# Mutating a nanobody against acyl carrier protein

Target, a bacterial acyl carrier protein: MEEREIREKVARVVKEKLGVEDDKIVDSAEYVKDLGADSLALVDIAMALEDEFGVKIPDEDINKITTIGATISYIKEHLG

Starting nanobody: EVQLVESGGGLVQPGGSLRLSCAASGFPVAFLEQSWVRQAPGKGLEWIGTILRRGITEYNPSLKSLVTISRDNSKNTLYLQMNSLRAEDTATYYCAARALVIEDGGFPLRDYWGQGTTVTVSS

Folding the sequences together gives this model.
């Protein structure tokens, strides 16, 4: 799966779960600080990404993927 | 804030059965990773099993035939069913949960524990 497709799917999930506008979904955006996620939203996003990409995201990895960019990198590393 | 309250402990005869409950508040149990852990008098903690967010259960292989973990999302409650109880099952039984929390711009994992409920298996 190419990075462009990964980015498009991640952006869709984040937009659906957080209700943010597309221009806020940039690699440096922090889920909590910049996008307004709470704990339930973070878990909900992680579960949606697991379903979207067929990957596993344990809780200890969720707390490491704090930005959009980190999320994309994580998915690229764990697609398999 | 996640809060966990165990109940259902007590005195039971060898060979008996008991169902423990762990009522959760502050977070939907469907979004939690929760565990049952026990501590026999004078012993360390022994993991019984874990239920993951998606309902998949993992058990201590030594206890798998004797216990069943389940939950009821509508009651926000975790259960531990124990069968064929023996004196060595005498212990304090704890419910634990792991949740992501928001602190100081981050979301660390936090572990939450209930107060425990005591099971005594005695003839």
């Amino acid at each position: 799966m190419e990075e462009r497709e990964i980015r498009e799917k991640v952006a869709r999930v984040v937009k659906e779960k957080l209700g943010v506008e597309d221009d806020k979904i940039v690699d440096s955006a922090e889920y909590v600080k910049d996008l307004g996620a709470d704990s339930l939203a973070l878990v909900d996003i992680a579960m949606a990404l697991e379903d979207e990409f067929g990957v596993k995201i344990p809780d200890e990895d969720i707390n490491k993927i704090t930005t959009i960019g980190a999320t994309i990198s994580y998915i690229k590393e764990h697609l398999g | 804030e996640v809060q966990l309250v165990e109940s259902g402990g007590g005195l039971v005869q060898p060979g008996g059965s008991l169902r423990l409950s762990c009522a959760a508040s502050g977070f939907p149990v469907a979004f939690l990773e929760q565990s049952w852990v026990r501590q026999a008098p004078g012993k360390g903690l022994e993991w019984i099993g874990t239920i993951l967010r998606r309902g998949i259960t993992e058990y201590n292989p030594s206890l798998k035939s004797l216990v069943t973990i389940s939950r009821d999302n509508s009651k926000n409650t975790l259960y531990l069913q124990m069968n064929s109880l023996r004196a060595e099952d005498t212990a304090t039984y704890y419910c634990a949960a792991r949740a992501l929390v928001i602190e100081d711009g981050g979301f660390p994992l936090r572990d939450y524990w209930g107060q425990g409920t005591t099971v005594t298996v005695s003839s």

The site on the target was largely helical and acidic. Its hydrophobic residues, including V32, L40, L42, V43, M47 and I62, lay among polar S39 and N63 and the carboxylates of D38, E50, D51, D59 and E60.

All structures and binding outcomes here were predictions, with no experimental measurements behind them. Each mutant was made from, and compared with, the best design so far, called the working design. Mutated positions always belong to the binder, which is numbered sequentially rather than by an antibody scheme.

## 1. Positions 56 and 102

With I to T at position 56 (CDR2) and I to L at position 102 (CDR3), predicted engagement with the target stayed about level. Neither the start nor this mutant could be placed reliably on the target, leaving no contacts to compare. The start remained the working design.

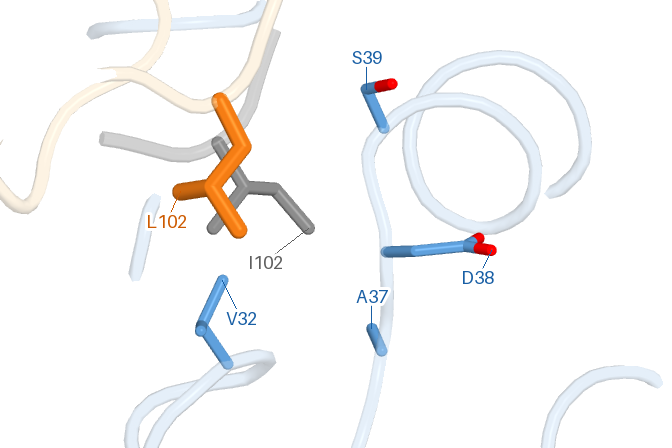
I to L at position 102 near target V32, D38 and S39, with the old side chain gray, the new one orange and target residues blue. Only one of the repeated predictions is pictured each time, with dashes for its possible hydrogen bonds; the description keeps to bonds found in a majority of the models.

## 2. Positions 29 and 31

In CDR1, V to I at position 29 and F to L at position 31 had a strongly favorable effect on predicted binding. A credible complex emerged, although I29 only grazed target S39 and L40, and L31 made no lasting contact. The pair may have helped by reshaping the loop, but neither mutation could be credited alone. This became the working design.

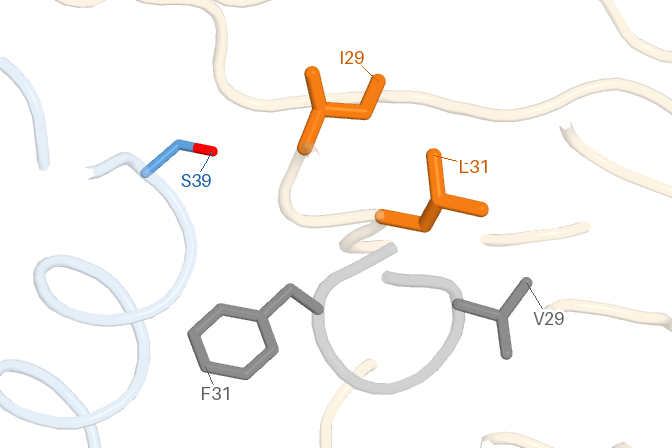
V to I at position 29 and F to L at position 31 with target S39, the old binder overlaid on the new pose.

## 3. Positions 33 and 102

With E to Y at position 33 (CDR1) and I to L at position 102, modelled recognition of the target was poorer. Tyrosine removed a negative charge close to target D59 but scarcely touched that residue. I102 had rested against target V32, D38 and S39; L102 packed only on V32 and made a backbone hydrogen bond to S39. Lost packing may have outweighed any relief from repulsion.

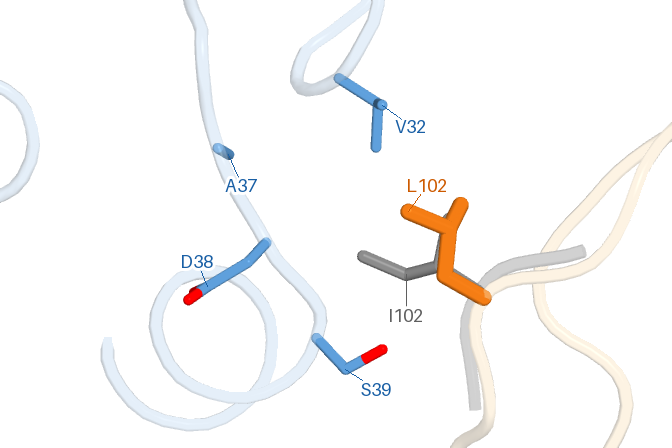
I to L at position 102 beside target V32, A37, D38 and S39.

## 4. Positions 102 and 107

The binder bearing I to L at position 102 and F to A at position 107, both in CDR3, was predicted to bind less tightly than the working design. L102 kept target D38 and S39 but lost V32. F107 had covered target V32, L42, N63 and T66, whereas the small alanine merely brushed L42 and N63. Binder A30 also lost its backbone hydrogen bond to target S39.

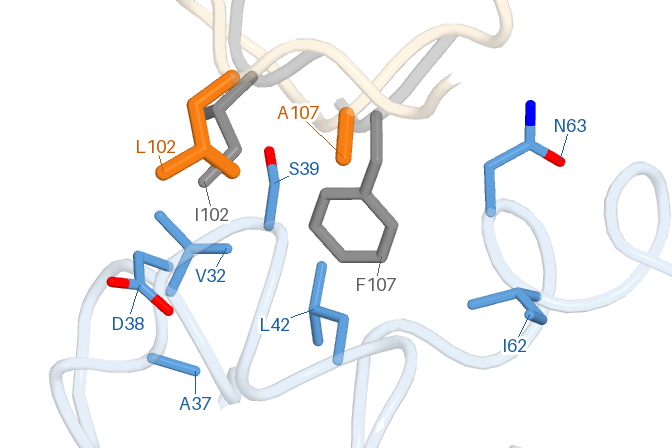
I to L at position 102 and F to A at position 107, with target V32, D38, S39, L42 and N63.

## 5. Position 102

When it came to I to L at position 102 alone, computed binding got much worse, and no reliable pose remained. Isoleucine branches nearer the backbone than leucine, a shape that may have better suited target V32, D38 and S39. The contacts did not explain why mutants 3 and 4 suffered less.

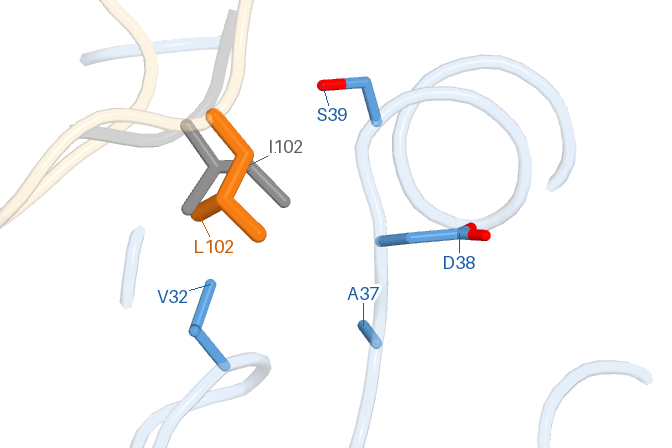
I to L at position 102, drawn with target V32, A37, D38 and S39.

## 6. Positions 102 and 106

With I to L at position 102 and G to T at position 106 (CDR3), predicted engagement faded sharply. The binder's placement became uncertain. G106 had made no stable target contact, and because the leucine alone had caused a similar loss, little could be learned about threonine.

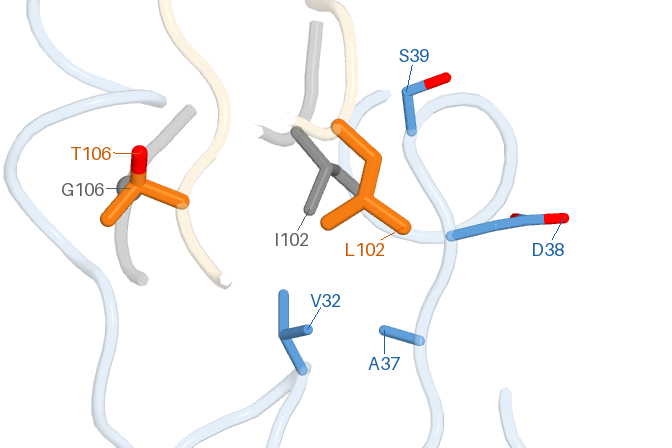
I to L at position 102 and G to T at position 106, with target V32, D38 and S39.

## 7. Position 107

The computed effect of F to A at position 107 alone was strongly unfavorable. No dependable complex remained, suggesting that this version of CDR3 relied on the aromatic ring lying across target V32, L42, N63 and T66.

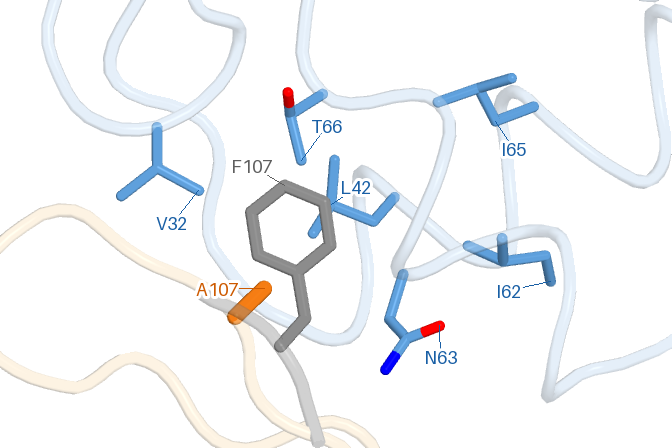
F to A at position 107 near target V32, L42, N63 and T66.

## 8. Positions 103 and 106

In the mutant with E to D at position 103 and G to T at position 106, predicted recognition was far poorer. Neither original CDR3 residue had touched the target consistently, so direct contacts did not account for the loss of a defined pose.

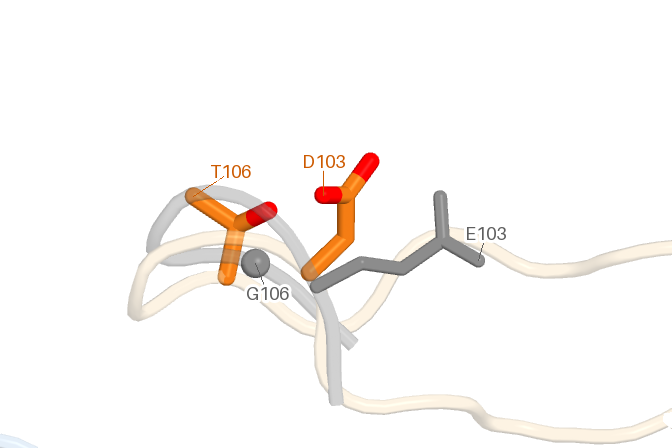
E to D at position 103 and G to T at position 106, with no target residue near enough to draw.

## 9. Positions 33 and 107

The binder carrying E to Y at position 33 and F to A at position 107 was expected to hold the target less tightly than the working design. Y33 just reached target D59, A107 only skimmed target L42 and N63, and binder L109 lost its packing on D59. The setback was smaller than with alanine alone, perhaps because tyrosine removed the like-charge pairing.

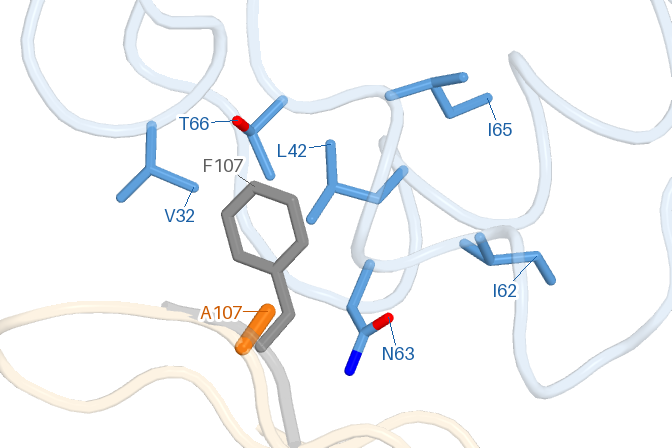
F to A at position 107 beside target V32, L42, I62, N63 and T66.

## 10. Positions 102 and 105

For I to Y at position 102 with G to W at position 105 (CDR3), modelled binding got far worse, without a trustworthy pose. Tyrosine may have fitted poorly against target V32, D38 and S39, or tryptophan may have distorted the loop at a glycine that had made no steady contact.

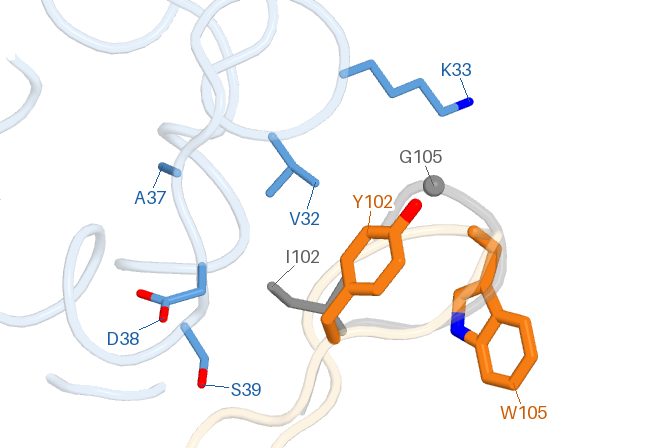
I to Y at position 102 and G to W at position 105, with target V32, K33, D38 and S39.

## 11. Position 32

After L to A at position 32 (CDR1), predicted engagement fell steeply. Binder L32 had packed against target V43 and D59, and the mutant could not be placed with confidence. Alanine was probably too short to fill that space.

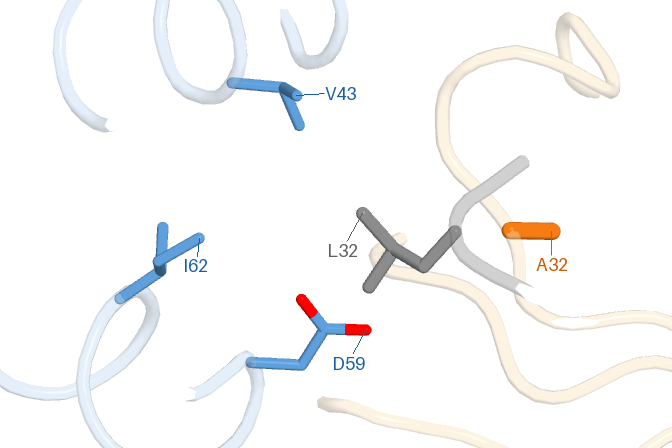
L to A at position 32 near target V43, D59 and I62.

## 12. Positions 30 and 106

Together, A to R at position 30 (CDR1) and G to T at position 106 were highly unfavorable for predicted binding. A30 had nestled against target S39, L40 and V43, with a backbone hydrogen bond to S39. The mutant had no convincing pose, plausibly because arginine crowded this spot, though its effect was not isolated.

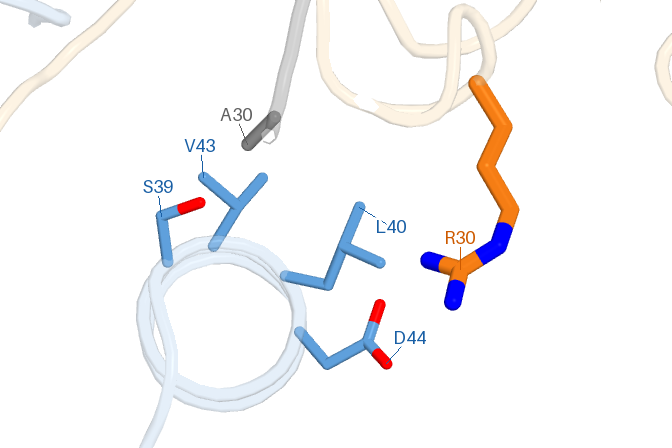
A to R at position 30 near target S39, L40, V43 and D44, the mutant overlaid on the earlier design's pose.

## 13. Positions 53 and 102

With R to W at position 53 (CDR2) and I to Y at position 102, computed recognition was much poorer, and the pose was unresolved. R53 had formed salt bridges with target E50 and D59, packed on M47 and hydrogen-bonded to the I57 backbone. Tryptophan could not supply that charge, but replacing binder I102 may also have contributed.

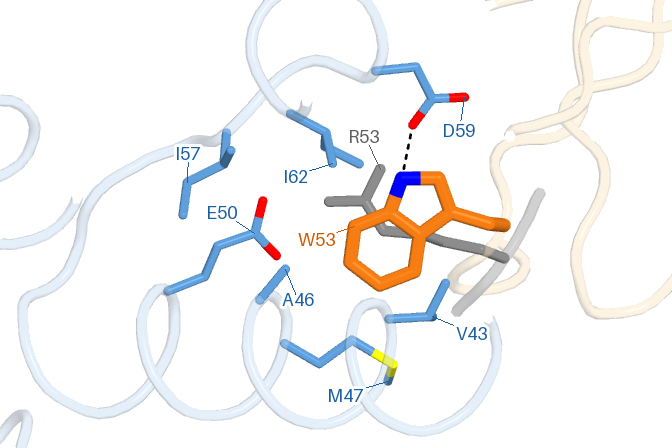
R to W at position 53 among target M47, E50, I57 and D59.

## 14. Positions 32 and 100

The binder bearing L to A at position 32 and L to N at position 100 (CDR3) was predicted to bind far less tightly than the working design, with no secure placement. L100 had packed on target S39, L42 and I62 and made a backbone hydrogen bond to S39. Polar asparagine seemed ill suited to this mostly hydrophobic patch, but the alanine alone had already caused a large loss.

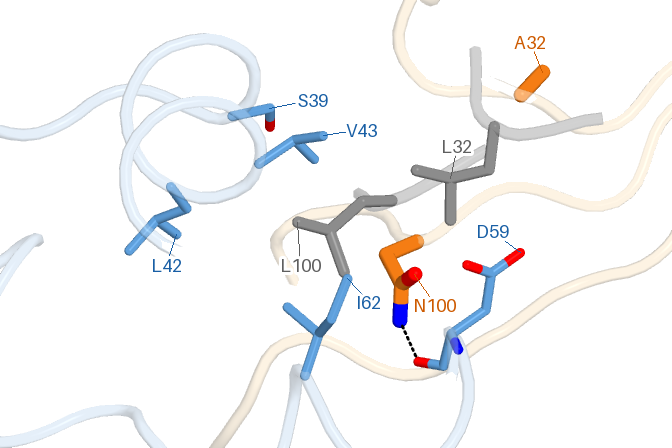
L to A at position 32 and L to N at position 100, with target S39, L42, V43, D59 and I62.

## 15. Positions 106 and 108

As for G to T at position 106 with P to V at position 108 (CDR3), modelled binding got better. Position 106 still lacked steady contact, and valine, like proline, only brushed target N63. Elsewhere, binder F107 gained target D38 and S39 while losing T66, and binder L109 gained target N63. Target S39 lost its packing with binder I102 and its backbone hydrogen bond with binder A30.

Replacing glycine and proline changes backbone freedom, so the loop may have resettled. Both mutations entered the working design, with neither credited alone.

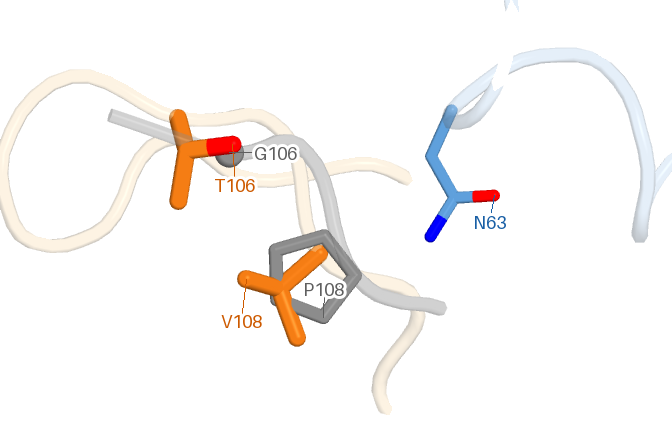
G to T at position 106 and P to V at position 108, with target N63.

## 16. Position 107

With F to A at position 107 in this background, predicted engagement strengthened. The ring's packing on target V32, D38, S39, L42 and N63 gave way to light contact with L42 and N63. Binder I102 regained target S39, while binder L109 lost target N63. The same mutation had been very costly in mutant 7; in the altered loop, the ring may have competed with I102 for space. This became the working design.

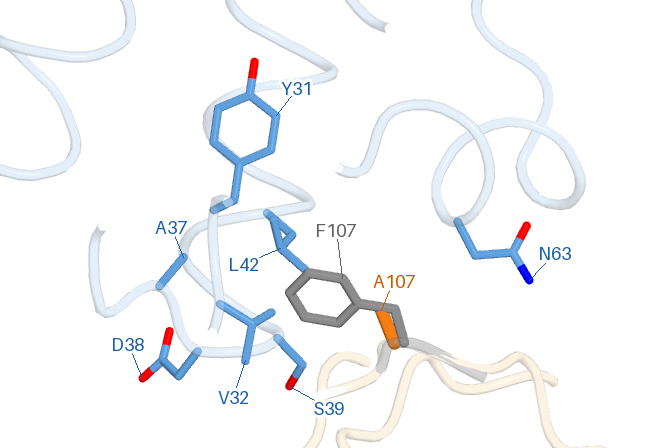
F to A at position 107 near target V32, D38, S39, L42 and N63.

## The best design and what the target favored

Mutant 16 was the best overall, carrying I29, L31, T106, A107 and V108. Its predicted binding was far better than that of the start, though confidence in the interface was only moderate.

Final sequence: EVQLVESGGGLVQPGGSLRLSCAASGFPIALLEQSWVRQAPGKGLEWIGTILRRGITEYNPSLKSLVTISRDNSKNTLYLQMNSLRAEDTATYYCAARALVIEDGTAVLRDYWGQGTTVTVSS

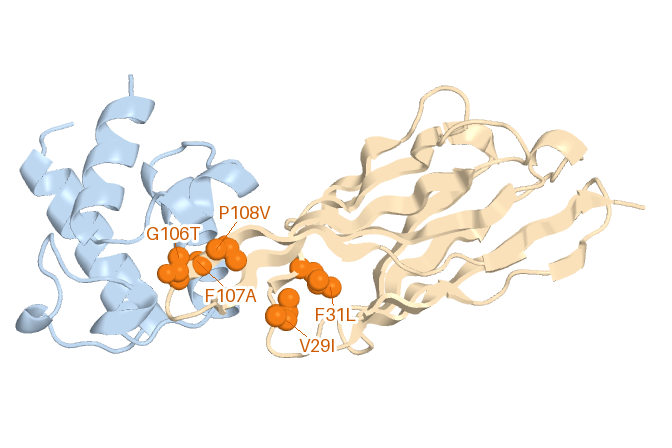
The final complex, with the target pale blue, the binder pale orange and side chains differing from the start as orange spheres.

The predictions favored aliphatic binder residues around target S39 and its hydrophobic neighbors. Small A30 sat against target L40 and V43, L32 against V43 and D59, L100 against L42 and I62, and I102 against V32, D38 and S39. In the final model, A30 and L100 both made backbone hydrogen bonds to S39, and binder L109 rested on target E60.

The acidic patch was met by arginines. Binder R53 paired with target E50 and D59, binder R54 paired with E50 and D51, and both packed on M47. Binder E33 remained near the like-charged target D59, but neither mutant with tyrosine there beat the working design.

The predictions argued most clearly against alanine at 32 and leucine at 102. Arginine at 30, tryptophan at 53 or 105, asparagine at 100, tyrosine at 102 and aspartate at 103 fared badly too, but were tested only in combinations. What they favored was keeping the main contact residues while adjusting their loop neighbors, with alanine at 107 preferred only once T106 and V108 were in place.